Interviewer: The target is a DUF2267 domain-containing protein from Rhizobium: MNFIPSQTFSDSAHQAETWVVELSEYLHCERNEAYECLRSVLHALRDSMSQKAMADFSAHLPPLIRGLFYENWRPEHTQPCSNRMAFLASVGTRSVRLNDIGVEQATQNVFKLLDHRLSPPAIKKVKLAMNPSLGSLWPERPRQSNSAA

The starting nanobody, numbered sequentially along its chain, is: QVQLVESGGGLVQTGGSLRLSCAASGRTFDLYSMGWFRQAPGKEREFVSSIGAISRTTFYANSVKGRFTISRDNAKNTVYLQMNSLKAEDTAVYYCAASGHYSRGGPPESRVNYWGQGTQVTVSS

Predicted structure:
């Protein structure tokens, strides 16, 4: 047996920290501020999805980011967003720290992070779970055949 | 918790090249922005170059732009500084730095979390 028991949790923590570090570099902010942005946007995204869409999408998240996604989840509070402004309003209610960074900027950079970190199938699942009007929050990509992870 | 060890310094003639390496210990290397500072005798330590932890965005002091290139290899826990077209003014002790702080002009010295012990670079004419 080659399993080292503490390595699995340590690797998960490290991976989750790299997400927060990357977002902090996009936003030019402190890591605790990036963490709050990530949490707020993930929660707004989660609460705009059906339970099936949540399960399908969250299966692609790293373990600790998946845990953050489900933190304080209350299924009865699901509230599908009909447009971009409703989604941004939902994000903005979740943390006062977003007032300094800007709700739209925080949201766009979390979507940039997701687009960079997740596979195309995972990105497709989250886009299918959201209103098409949210498409403009995702990064514009040049047409490229090879993505490096 | 991170230890940094520089190498690659030495004596070189004006116009020459050197490549500095900084080996980092610890599993958290890829969580830190990495950089180089230098200190000439009798002068304050000054920023040379930095590279982001994830974005890999690079910044350079104006005095070294176009001559120096920073890079990092997270698989080897190593950051490099390729120094070309060296001048007498580049003579200094070069320090590797790791910082959890990220900004467009590199971290201020006060926000550096870990320093190496330094490696001497001497450029003679």

Designer: Every structure and binding outcome here is computed rather than measured.

Interviewer: What happens with D30S in CDR1, where the aspartate hydrogen-bonds to the target's H14 and rests against it?

Designer: It is predicted to impair binding. No reliable pose emerges, but serine may be too short to keep the histidine engaged.

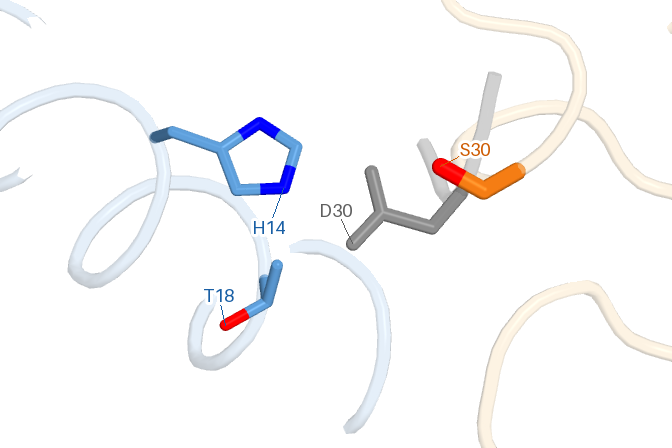
D30S beside target H14 and T18, with the old side chain gray, the new one orange and target residues blue. In every panel, a dashed line is a polar contact in that particular model; the description keeps to bonds found in a majority of the models.

Interviewer: The binder's L31 lies against target H14, E17, T18 and V21, and its backbone hydrogen-bonds to target R31. What about L31R?

Designer: This variant scores below the starting design, which is still the incumbent. Its placement is uncertain; a long, charged side chain plausibly suits this partly nonpolar patch less than leucine does.

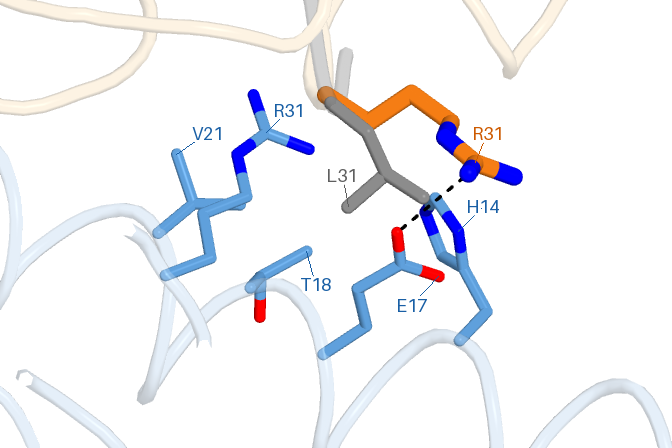
L31R with target H14, E17, T18, V21 and R31.

Interviewer: And L31I, on that same patch?

Designer: It ranks about level, so leucine stays. Isoleucine keeps E17, V21 and the backbone bond, but not H14 or T18. Elsewhere, binder S55 gains packing on target E25, while binder Y102 loses it on target H28. Similar size and hydrophobicity probably explain the tolerance.

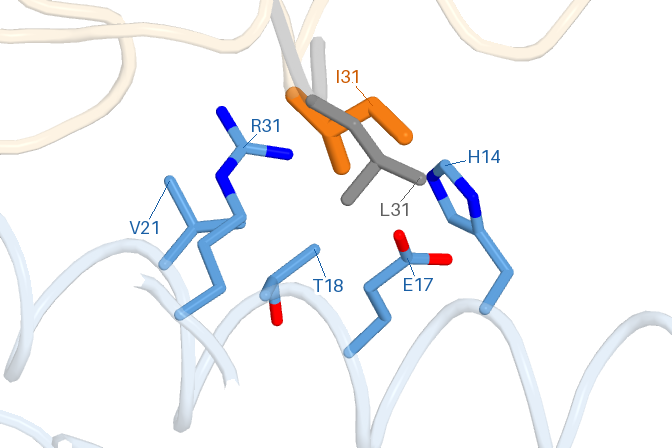
L31I with target H14, E17, T18, V21 and R31.

Interviewer: Suppose L31W is paired with S55F, replacing a CDR2 serine that hydrogen-bonds to target E25 through both backbone and side chain?

Designer: The modelled interface deteriorates, with no dependable pose. Tryptophan could crowd the leucine's site and phenylalanine lacks the hydroxyl, but their effects can't be separated.

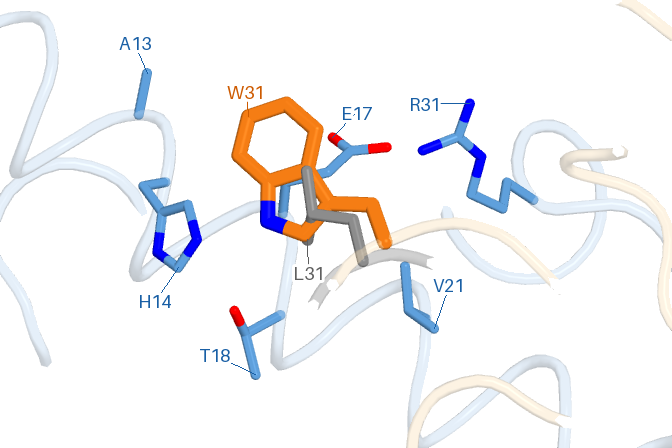
L31W with target A13, H14, E17, T18, V21 and R31.

Interviewer: What if D30S, at the H14 contact, comes with G100T? That CDR3 glycine makes a backbone hydrogen bond to target R31.

Designer: Predicted binding is essentially unchanged, and neither is kept. Serine only grazes H14, but threonine keeps the backbone bond and packs against R31, and binder S33 gains a hydrogen bond to target E25. Since D30S alone ranks worse, threonine seems to compensate.

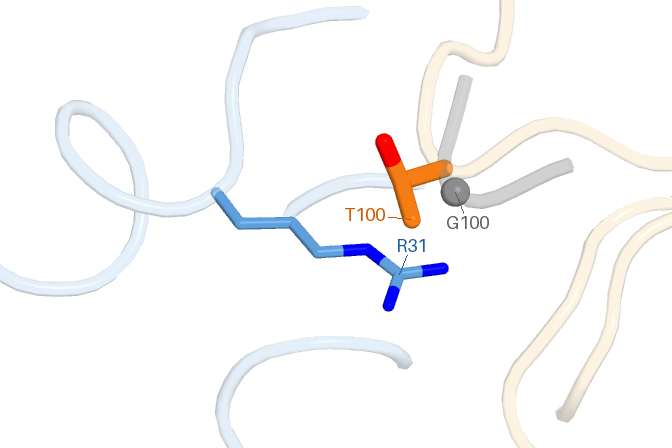
G100T beside target R31.

Interviewer: How about D30T with L31S, changing both binder residues that touch H14?

Designer: The pair ranks worse and has no clear pose. Losing both the carboxylate and the leucine's nonpolar surface may leave CDR1 little to hold with.

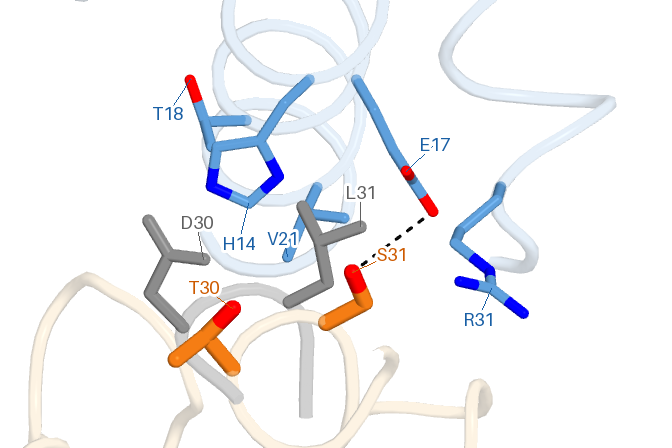
L31S and D30T with target H14, E17, T18, V21 and R31.

Interviewer: D30E lengthens the acid facing H14, and S99R replaces a CDR3 serine that just brushes target R31. How do they fare together?

Designer: They are predicted to weaken binding, and the pose is unresolved. Glutamate might overreach, or the new arginine might repel the target's.

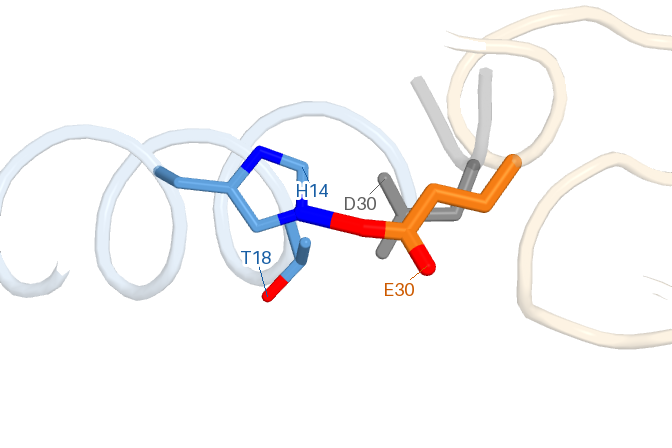
D30E beside target H14 and T18.

Interviewer: Take Y32K with S55N. The CDR1 tyrosine lightly touches target R31, and the serine bonds to E25.

Designer: That scores below the incumbent, without a trustworthy pose. Lysine near arginine could be unfavorable, and asparagine may not reproduce the hydroxyl's geometry; either could be responsible.

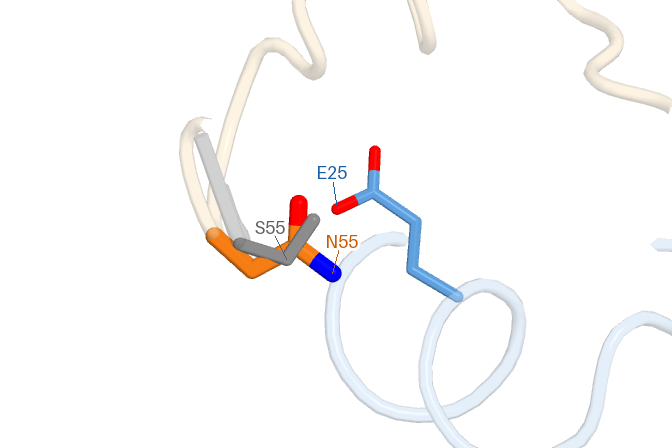
S55N beside target E25, with the variant overlaid on the earlier design's pose.

Interviewer: And L31G, removing the side chain that covers H14, E17, T18 and V21?

Designer: The prediction is impaired binding, with no settled placement. Only isoleucine has matched leucine here, suggesting a need for a medium-sized aliphatic side chain.

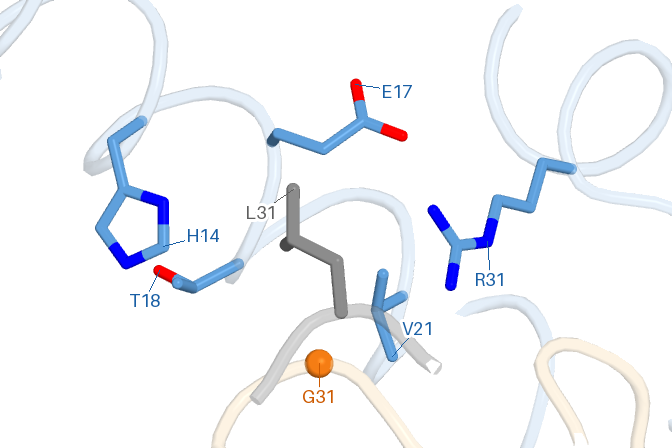
L31G with target H14, E17, T18, V21 and R31.

Interviewer: S103 in CDR3 has no consistent contact with the target. What does S103P do?

Designer: The modelled interface improves greatly, and this becomes the incumbent. Proline only skims target H28, and binder Y102 stops packing on that histidine, so contacts don't explain the gain. Proline restricts the backbone and may hold the loop in a favorable shape.

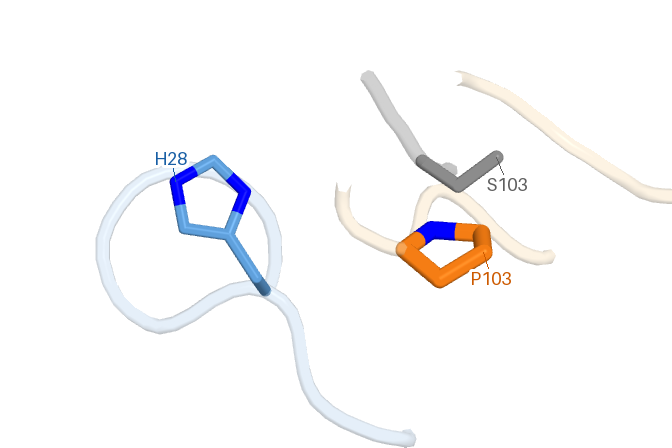
S103P beside target H28.

Interviewer: From there, consider I54R with Y102E. In CDR2, I54 packs against target V21 and E22, with a backbone bond to E25; Y102 in CDR3 also lies on E25.

Designer: This ranks worse than the incumbent. Arginine keeps those contacts and adds T18, but sits near the target's positive R117. Glutamate makes only faint contact with E25 and H28. Charge repulsion at either position, or lost aromatic packing, could be the cause.

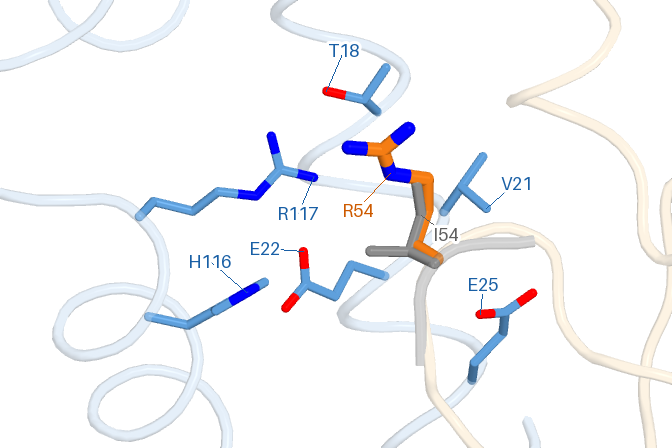
I54R with target T18, V21, E22, E25, H116 and R117.

Interviewer: What about H101F, where the CDR3 histidine just reaches target E30?

Designer: It is predicted to strengthen binding and is carried forward. Phenylalanine packs against target C29 and E30, its larger, nonpolar ring probably covering this loop better.

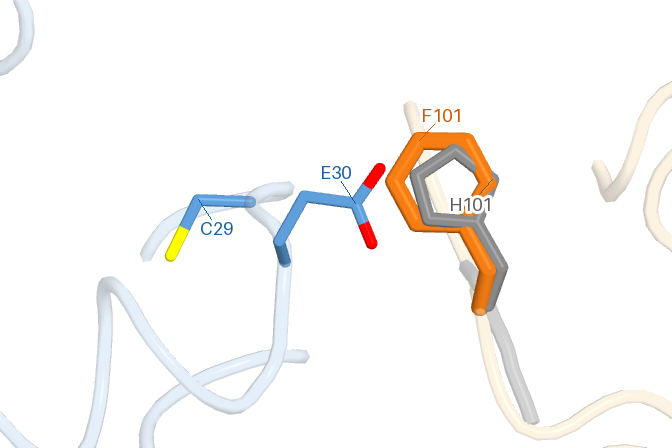
H101F beside target C29 and E30.

Interviewer: Now F101Y changes that ring on C29 and E30, while R104G removes a CDR3 arginine that packs against target H28 and hydrogen-bonds to it.

Designer: The modelled interface deteriorates. Tyrosine packs only on E30, and glycine scarcely meets H28. Losing the arginine's hold is a plausible cause, though this pair alone can't establish it.

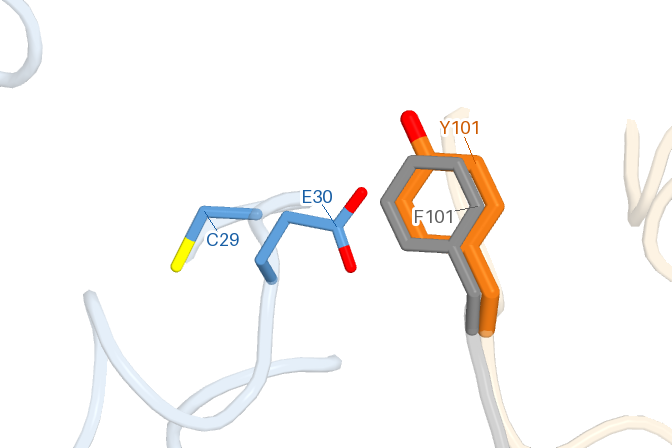
F101Y beside target C29 and E30.

Interviewer: And S55T with G100D? The serine bonds to and packs on E25, and the glycine has its backbone bond to target R31.

Designer: The variant scores above the incumbent and replaces it. Threonine preserves the E25 contacts and also reaches target Y26. Aspartate keeps the backbone bond and packs against R31, and binder I54 packs on T18 again. The added methyl and an acid near arginine could both help, but neither is isolated.

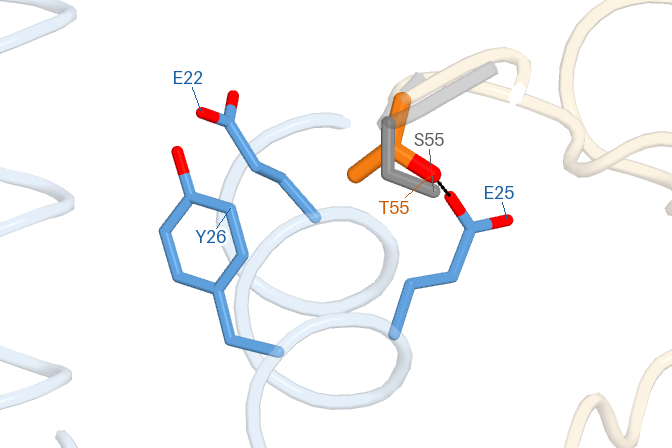
S55T with target E22, E25 and Y26.

Interviewer: What follows from T55S with F101H, restoring the original residues against E25 and Y26, and against C29 and E30?

Designer: Binding is predicted to weaken. Serine keeps the E25 bonds but loses Y26, histidine hardly touches C29 and E30, and I54 slips off T18. Reduced packing is the likely reason, though the phenylalanine's loss alone might account for it.

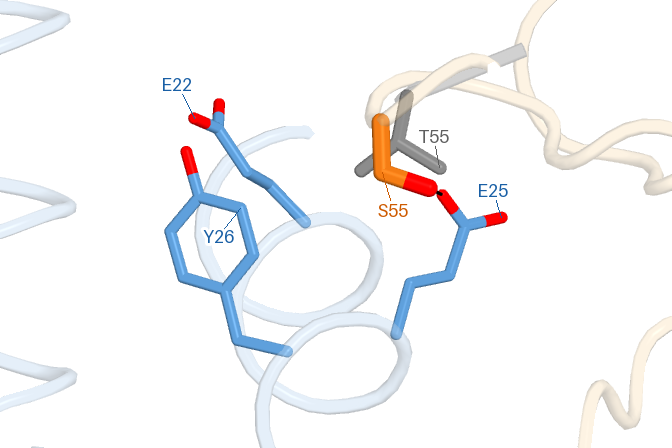
T55S with target E22, E25 and Y26.

Interviewer: And F101Y by itself, at the C29 and E30 contact?

Designer: It scores about the same, so phenylalanine stays. Tyrosine packs on both residues, suggesting that the six-membered ring is what counts. That points toward R104G in the earlier pair, although the background has since changed.

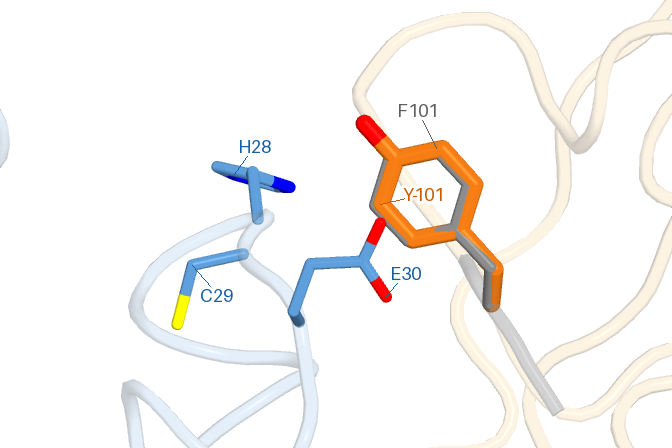
F101Y with target H28, C29 and E30.

Interviewer: What if that F101Y is joined by Y32Q, at the light contact with target R31?

Designer: The ranking holds steady, and the incumbent remains. Tyrosine again covers C29 and E30, glutamine still only brushes R31, and I54 loses its packing on T18. The ring at binder position 32 apparently contributes little.

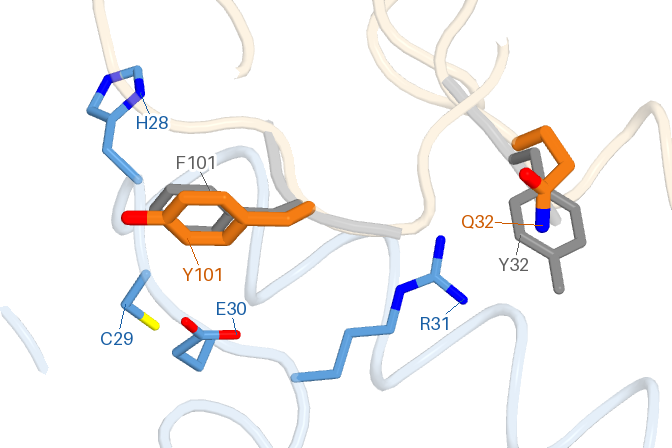
F101Y and Y32Q with target H28, C29, E30 and R31.

Interviewer: How does I54F fare, where isoleucine packs against T18, V21 and E22 and its backbone bonds to E25?

Designer: It ranks worse and is dropped. Phenylalanine makes all the same contacts, so they don't explain the result. Perhaps a compact, branched side chain fits this helical surface better.

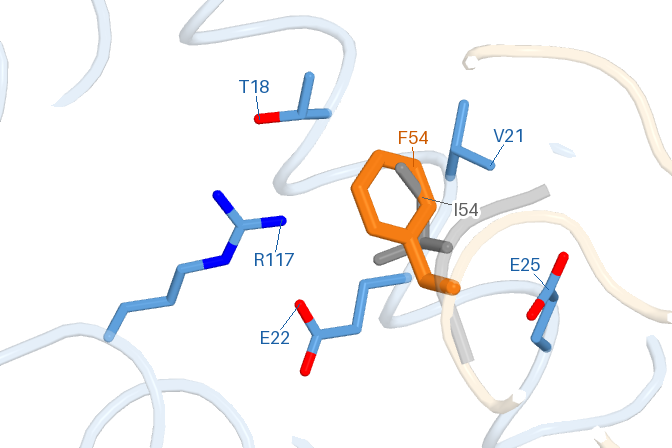
I54F with target T18, V21, E22, E25 and R117.

Interviewer: Which design comes out best overall?

Designer: The one carrying S55T, G100D, H101F and S103P. It ranks far better than the start, and its interface is confidently predicted: QVQLVESGGGLVQTGGSLRLSCAASGRTFDLYSMGWFRQAPGKEREFVSSIGAITRTTFYANSVKGRFTISRDNAKNTVYLQMNSLKAEDTAVYYCAASDFYPRGGPPESRVNYWGQGTQVTVSS

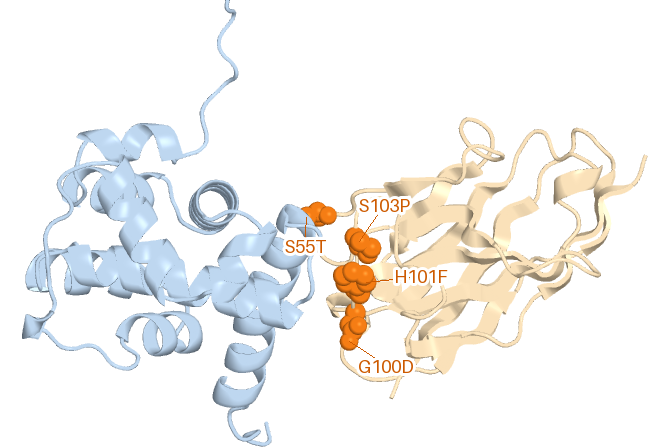
The final complex, with the target pale blue, the binder pale orange and side chains that differ from the start as orange spheres.

Interviewer: So what does this target want from a binder?

Designer: Along the target's helix, the predictions favor aspartate at binder position 30 to hydrogen-bond with H14, leucine or isoleucine at 31, and isoleucine at 54 against T18, V21 and E22. Target E25 takes backbone bonds from binder positions 53 to 55 and packing from Y102. It also suits a small hydroxyl side chain at 55, where threonine reaches Y26 too.

In CDR3, they favor proline at 103, probably for loop shape, and phenylalanine or tyrosine at 101 over target C29 and E30. The best design also has D100 against target R31, R104 holding target H28, and R111 in a salt bridge with target E30.

The predictions argue against tiny or charged residues at binder position 31 and phenylalanine at 54. On weaker evidence from paired mutations, they also discourage bulky aromatics at 31 and 55, removing R104, and placing like charges near the target's R31, R117 or E25.